# Substitutions in a nanobody against glycerol dehydratase

The target is glycerol dehydratase from Thermoanaerobacteraceae.

Target sequence: MSKDEIKKPVVLIYCDTIEGTNIYLKKICEGLEEEGVPFQIQQVEKVEDSVEVLAQNASRNSNLGIGIGVLKNGDCALLQRRLPPNLPIQTLRGEKYDPNLYRNIGINAARLAKNLPLVFA

Starting nanobody, numbered sequentially along the chain: EVQLVESGGGLVQAGGFLRLSCELRGSTFSYDSVAWFRQAPGKEREFVAGMLFLDISGEFVKGRFTISRDNAKSTVYLQMSSLKPEDTAIYFCARNSQGVFSRGPEEWAYWGRGTQVTVSS

Computed backbone of the complex, before any changes:
């Protein structure tokens, strides 16, 4: 009997809408998958806070302690559970879409989970 | 009850083509992930291709194959081309709920029984 709240050792990705963030999610997930780290995407029904707070909430719910927030405007943040939202590991603003930058967020989320040095594009 | 039914395997000559099908029975799949794995004799089960969410897809493919879906039939396909004898294996379809994705077979909750693909030289 499965339980919806069964914890798995994954990087958590929270978004305001799966359809509206699909192009960002695809690239982030490519980076995570390339590094071989499991991940889970969840849509959050009501996002009233910054993308950094969204990512912090994801990091706190992740057994790996790694969270990513993504908004439909393309804003994205990577946080680790023990850091406050004013100290994100990495952020992107959606005003200029560069798919390699979103892929890099996924790579670095995985590298944090593996305790490897970060790589910036 | 969640069931996965693979079909489309068989004997094919090197350089040939096959299309494997995975019918997803017993649930609504808006947030399900699906993957194909394969296992050759004496080897570990390895990731072949995967798909995030049947309705909003992120696709991950190792090698020469492609993955696609037909939502009306609740079916996911693996398009196999330029087949080689080393592609000989049992091909398994796997599924997760709740948006979980991993290349690791241990992270997948539901599995089909597999379909044999044999590539002769």
């Amino acid at each position: 009997m499965s339980k919806d709240e069964i914890k798995k050792p994954v990087v958590l990705i929270y978004c305001d809408t799966i359809e509206g963030t699909n192009i960002y999610l695809k690239k982030i997930c490519e980076g995570l998958e390339e590094e071989g780290v499991p991940f889970q995407i969840q849509q959050v029904e009501k996002v009233e806070d910054s993308v950094e707070v969204l990512a912090q909430n994801a990091s706190r719910n992740s057994n790996l302690g790694i969270g990513i927030g993504v908004l439909k405007n393309g804003d994205c943040a990577l946080l680790q559970r023990r850091l406050p939202p004013n100290l994100p590991i990495q952020t992107l603003r959606g005003e200029k879409y560069d798919p390699n930058l979103y892929r890099n967020i996924g790579i670095n989320a995985a590298r944090l989970a593996k305790n490897l040095p970060l790589v910036f594009a | 009850e969640v069931q996965l039914v693979e079909s489309g395997g068989g004997l094919v000559q090197a350089g040939g083509f096959l299309r494997l099908s995975c019918e997803l029975r017993g649930s609504t799949f808006s947030y399900d992930s699906v993957a194909w794995f394969r296992q050759a004799p004496g080897k570990e089960r390895e990731f072949v291709a995967g798909m995030l969410f049947l309705d909003i897809s992120g696709e991950f493919v190792k090698g020469r194959f492609t993955i696609s879906r037909d939502n009306a039939k609740s079916t996911v396909y693996l398009q196999m081309s330029s087949l080689k004898p080393e592609d000989t294996a049992i091909y398994f379809c796997a599924r997760n709920s709740q948006g979980v994705f991993s290349r690791g077979p241990e992270e997948w909750a539901y599995w089909g029984r597999g379909t044999q693909v044999t590539v002769s030289s």

All structures and effects on binding described here are computed, and none has been tested experimentally.

1. What happens on changing the binder's serine 57 to aspartate in CDR2 and valine 100 to glycine in CDR3? Result: The pair is predicted to impair binding severely. In the parent sequence, Ser57 grazes target Asn22 and Lys26, while Val100 rests against target Gln40. The candidate has no reliable pose. Glycine removes a packing side chain and may loosen the loop, but the aspartate could also be responsible.

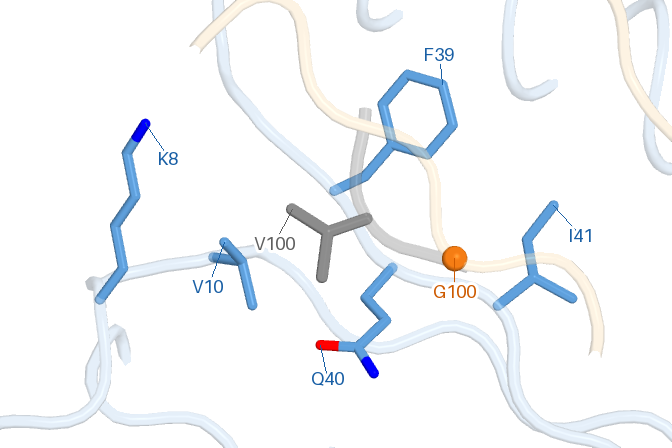
Valine 100 to glycine near target Phe39, Gln40 and Ile41, with the old side chain gray, the new orange and target residues blue. Each close-up shows one of several predicted models, with close polar atoms joined by dashes; some don't hold up in repeat predictions, and the text doesn't count them.

2. How does the binder respond to leucine 52 to tyrosine in CDR2, with glycine 99 to proline in CDR3? Result: The calculation strongly disfavors this candidate. Leu52 sits against target Cys29 and Phe39, and Gly99 makes a backbone hydrogen bond with target Ile41. No dependable pose emerges after the changes. Tyrosine may be too bulky, and proline, which lacks an amide hydrogen, may disrupt the backbone pairing.

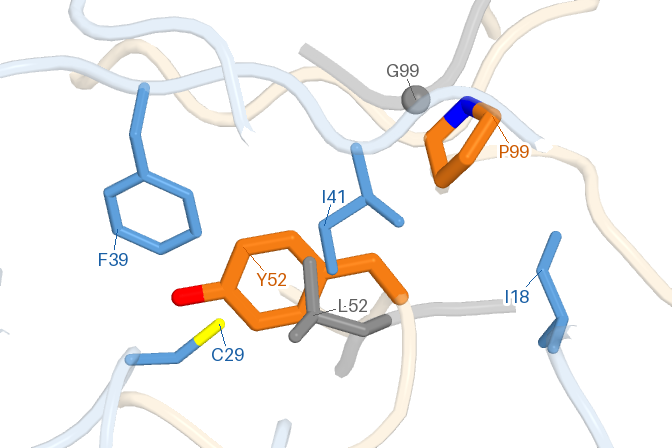
Leucine 52 to tyrosine and glycine 99 to proline, with target Cys29, Phe39 and Ile41.

3. What follows from isoleucine 56 to glutamine and serine 57 to histidine, both in CDR2? Result: The candidate ranks lower. The parent's Ile56 lies against target Ile18 and Asn22, while Ser57 only brushes the target. The model cannot place the candidate confidently, so the loss of a hydrophobic side chain at 56 is just one possible cause.

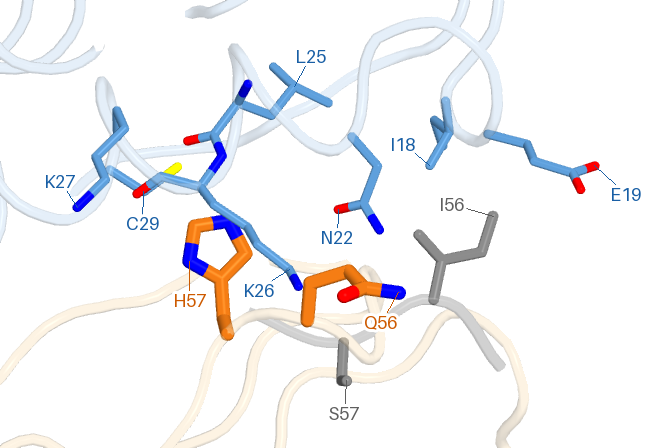
Isoleucine 56 to glutamine and serine 57 to histidine, laid onto the parent pose near target Ile18, Asn22 and Lys26.

4. What about phenylalanine 53 to isoleucine with serine 57 to arginine, again in CDR2? Result: By the model, this candidate is far less likely to bind. Phe53 normally covers target Ile41, but the new pose is too uncertain to interpret. Isoleucine may fill that space poorly, or arginine may bring a positive charge too near target Lys26.

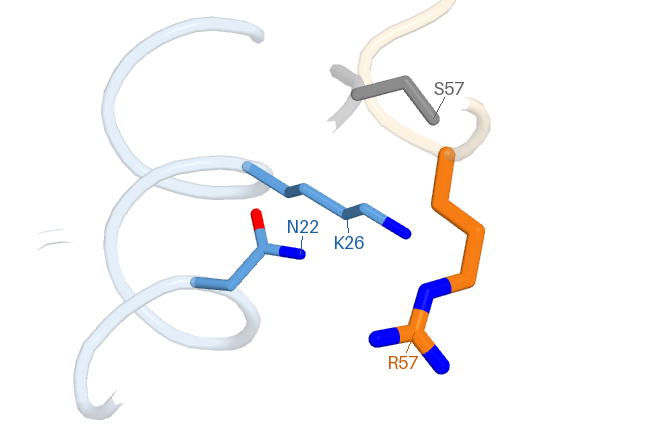
Serine 57 to arginine, laid onto the parent pose beside target Asn22 and Lys26.

5. What does arginine 103 to leucine do in CDR3? Result: This single substitution is predicted to be highly deleterious. Arg103 lies along Glu33 of the target helix and forms a salt bridge with it. Leucine cannot pair with a carboxylate, and the model finds no trustworthy pose, suggesting that the charge pair helps anchor the nanobody.

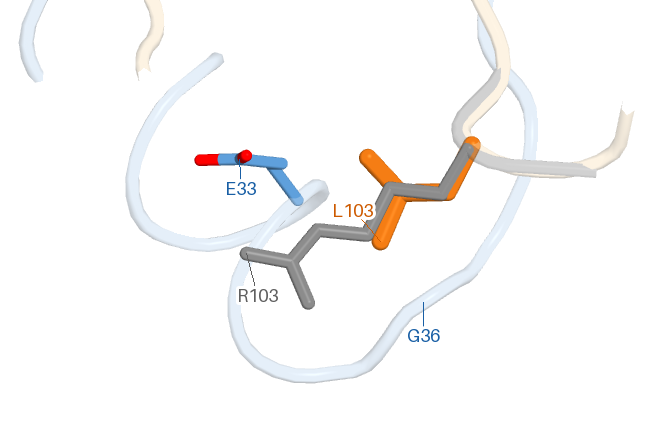
Arginine 103 to leucine, with target Glu33 and Gly36.

6. How do leucine 52 to valine in CDR2 and glutamate 107 to tyrosine in CDR3 fare together? Result: They are predicted to improve binding greatly, and the candidate becomes the parent sequence. Val52 keeps its contact with target Phe39 but gives up Cys29. Where Glu107 only skimmed target Lys8 and Pro9, Tyr107 nestles against Lys8, Pro9, Val10 and Pro38 and hydrogen-bonds to the Pro9 backbone. Binder Phe101 also reaches target Glu33. An aromatic ring plausibly suits this proline-rich patch, although neither substitution is tested alone.

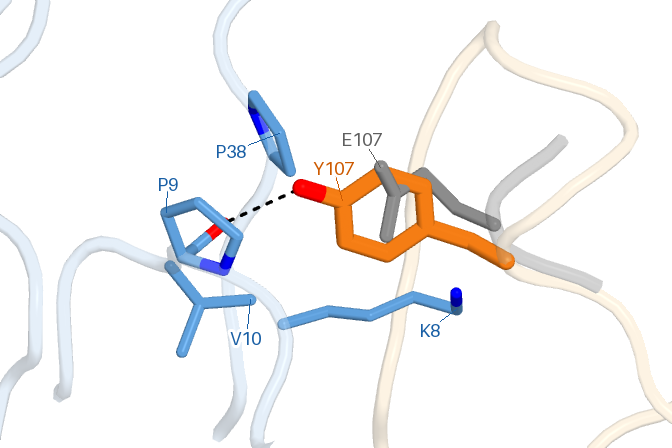
Glutamate 107 to tyrosine, with target Lys8, Pro9, Val10 and Pro38.

7. What is the effect of phenylalanine 53 to tryptophan in CDR2, with alanine 109 to aspartate in CDR3? Result: The calculation favors the pair, and both are carried forward. Trp53 lies against target Ile18 and Ile41, just as Phe53 does in the parent, and position 109 has no lasting target contact either way. The larger ring may cover the isoleucines more fully, but the unchanged contacts do not explain the gain.

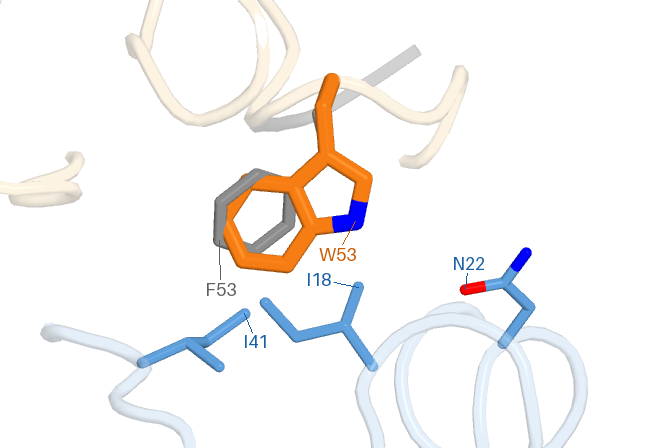
Phenylalanine 53 to tryptophan, with target Ile18, Asn22 and Ile41.

8. What comes of isoleucine 56 to glutamine in CDR2, with arginine 103 to asparagine in CDR3? Result: The candidate ranks far lower. Ile56, by now seated against target Lys26, Cys29 and Phe39, gives way to a glutamine with no steady partner. Asn103 merely grazes target Gly36, losing arginine's salt bridge and its hydrogen bond to the Glu33 backbone. Binder Leu54 gains target Ile18 and Ile41, and binder Asp55 pairs with target Lys26, but these apparently cannot compensate.

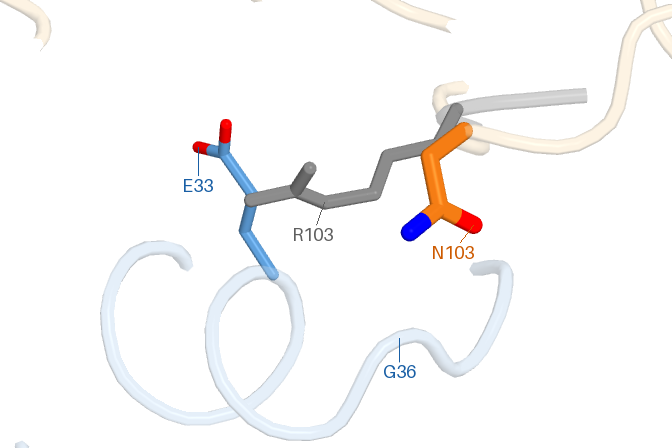
Arginine 103 to asparagine, with target Glu33 and Gly36.

9. What happens with aspartate 32 to serine in CDR1 and isoleucine 56 to valine in CDR2? Result: The combination is predicted to be neutral, and the parent is kept. Neither residue at 32 engages the target consistently. Val56 loses isoleucine's packing on target Lys26, Cys29 and Phe39 and only brushes Asn22. Those contacts therefore seem dispensable here, unless the serine offsets their loss.

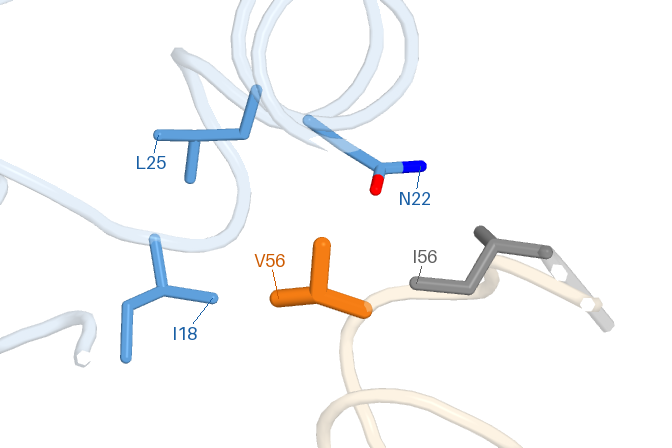
Isoleucine 56 to valine, with the old binder laid onto the new pose near target Ile18, Asn22 and Leu25.

10. How does CDR3 respond to glutamine 98 to isoleucine and valine 100 to asparagine? Result: Binding is predicted to be greatly impaired. The backbone hydrogen bond between Gln98 and target Gln40 disappears, and Ile98 makes only glancing contact with target Ile18 and Ile41. Asn100 still rests on Gln40, and binder Glu106 gains a backbone hydrogen bond with target Lys8. The lost bond may matter, as may replacing valine with a residue less suited to an extended backbone.

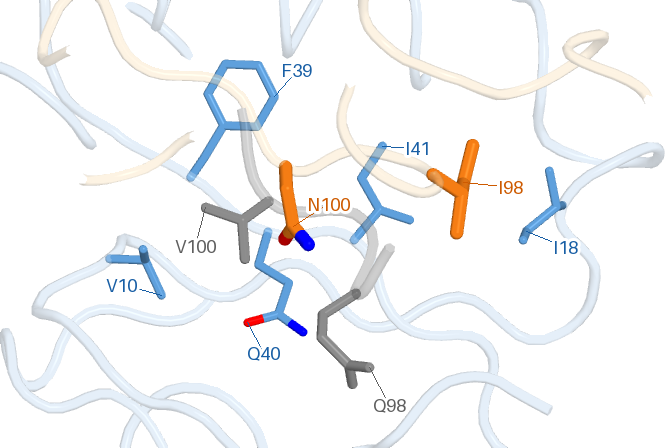
Glutamine 98 to isoleucine and valine 100 to asparagine, with target Ile18, Gln40 and Ile41.

11. What does glycine 99 to serine do in CDR3? Result: The candidate ranks about level with the parent, which stays. Ser99 preserves the backbone hydrogen bond with target Ile41. Unlike proline, serine keeps its amide hydrogen, and there appears to be room for its small side chain.

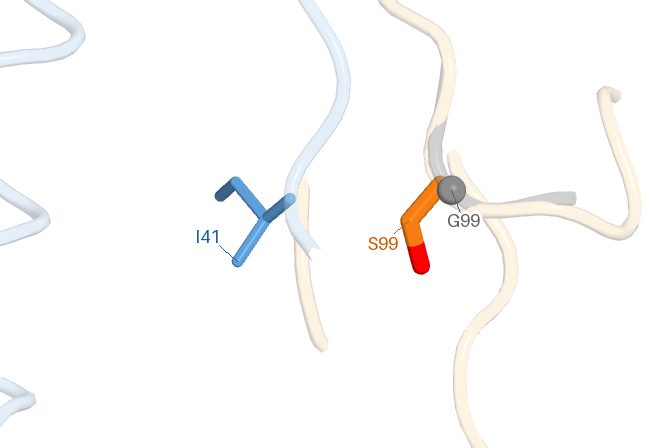
Glycine 99 to serine beside target Ile41.

12. What follows from glycine 58 to phenylalanine in CDR2? Result: The substitution is predicted to be beneficial and joins the parent sequence. Gly58 has no regular target contact, whereas Phe58 settles against Cys29, Glu30 and Glu33 of the helix and against Phe39. The pose shifts, bringing binder Ile56 onto target Leu25 and taking binder Phe101 off Glu33. The ring probably helps by covering cysteine, phenylalanine and the nonpolar stems of the glutamates.

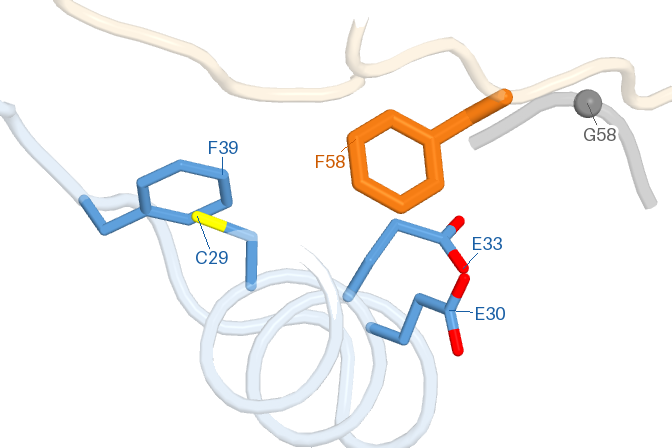
Glycine 58 to phenylalanine, with target Cys29, Glu30, Glu33 and Phe39.

13. What about leucine 54 to isoleucine in CDR2, with valine 100 to isoleucine in CDR3? Result: By the model, the candidate is less likely to bind. Leu54 only skirts target Ile18, Glu19 and Gly20, while Ile54 presses against Ile18, Leu25 and Ile41. Ile100 adds target Val10 to its Gln40 contact. However, target Ile41 loses both its packing with binder Val52 and its backbone hydrogen bond with binder Gly99, which may outweigh the additions.

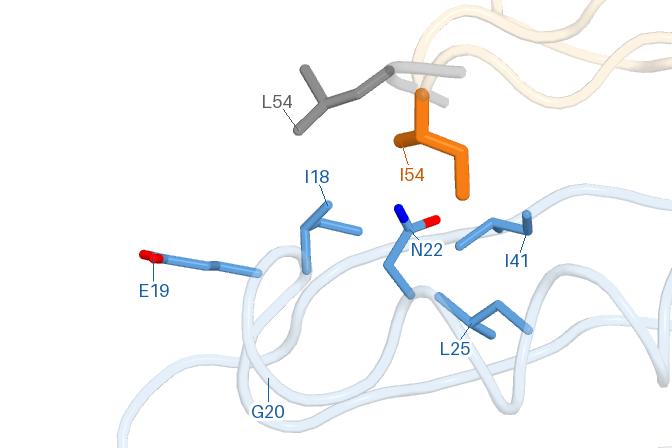
Leucine 54 to isoleucine, with target Ile18, Leu25 and Ile41.

14. How does valine 100 to isoleucine fare alone? Result: The calculation disfavors it. Ile100 again touches target Val10 and Gln40, and binder Val52 and Gly99 again lose hold of target Ile41. Even the unchanged binder Leu54 meets target Ile18, Leu25 and Ile41, so that rearrangement needs no substitution at 54. The extra bulk at 100 may pry CDR3 away from the target strand.

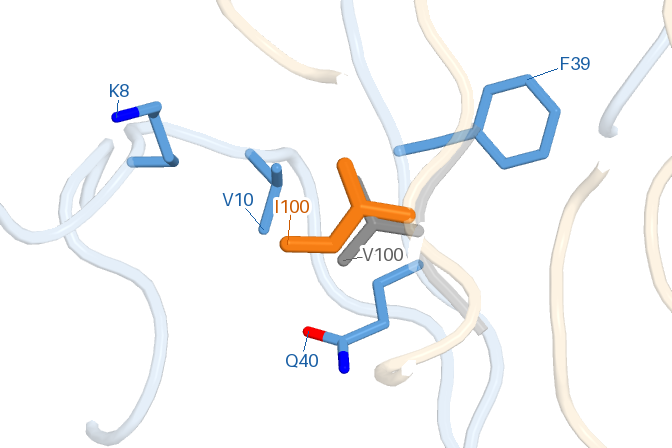
Valine 100 to isoleucine, with target Val10, Phe39 and Gln40.

15. What is the effect of phenylalanine 101 to glycine in CDR3? Result: The substitution is predicted to be deleterious. Gly101 retains the backbone hydrogen bond with target Phe39 but has no ring to lay against it. The pose moves, separating binder Val52 from target Ile41 and binder Phe58 from target Glu30. The aromatic side chain thus seems to steady the surrounding interface.

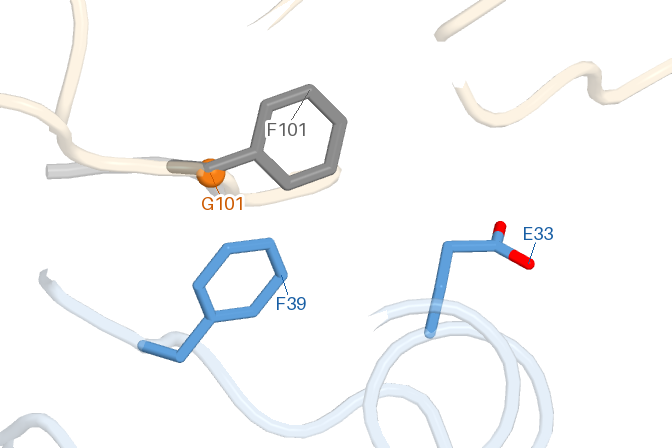
Phenylalanine 101 to glycine, with target Glu33 and Phe39.

The best design is candidate 12, which has a confidently modeled interface and ranks far above the start. It carries leucine 52 to valine, phenylalanine 53 to tryptophan, glycine 58 to phenylalanine, glutamate 107 to tyrosine and alanine 109 to aspartate.

Final sequence: EVQLVESGGGLVQAGGFLRLSCELRGSTFSYDSVAWFRQAPGKEREFVAGMVWLDISFEFVKGRFTISRDNAKSTVYLQMSSLKPEDTAIYFCARNSQGVFSRGPEYWDYWGRGTQVTVSS

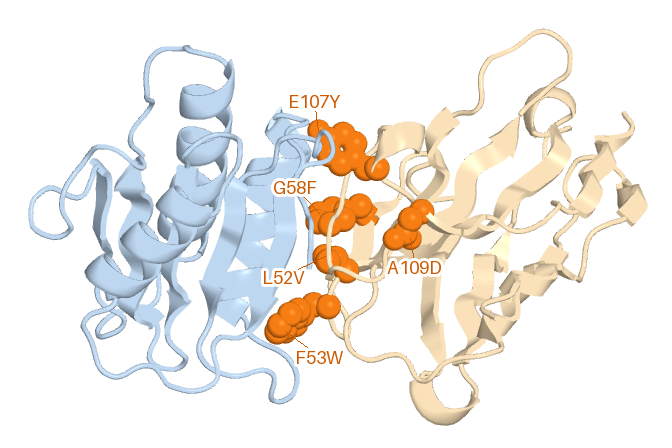
The final complex, with the target pale blue, the binder pale orange and side chains that differ from the start as orange spheres.

Against this target, the predictions favor a CDR3 that hydrogen-bonds along the strand from Phe39 to Ile41 through binder positions 98, 99 and 101. That stretch does best with glutamine at 98, glycine or serine at 99, valine at 100 and phenylalanine at 101. Binder Arg103 supplies the positive partner for target Glu33.

Around this core, the calculations favor aromatic coverage: binder Trp53 over target Cys15, Ile18, Leu25 and Ile41, binder Phe58 between the target helix and Phe39, and binder Tyr107 on the target's Pro9 and Pro38 patch. A compact valine fits at 52, and isoleucine or valine serves at 56. Of the substitutions retained, only Phe58 is tested alone.

The predictions argue against removing the charge at 103, deleting the ring at 101 or enlarging Val100. Proline at 99, glutamine at 56 and replacements for Ser57 also appear only in disfavored candidates, though always alongside another change. Added hydrophobic contact is not favored when it comes at the cost of the backbone pairing with the target strand.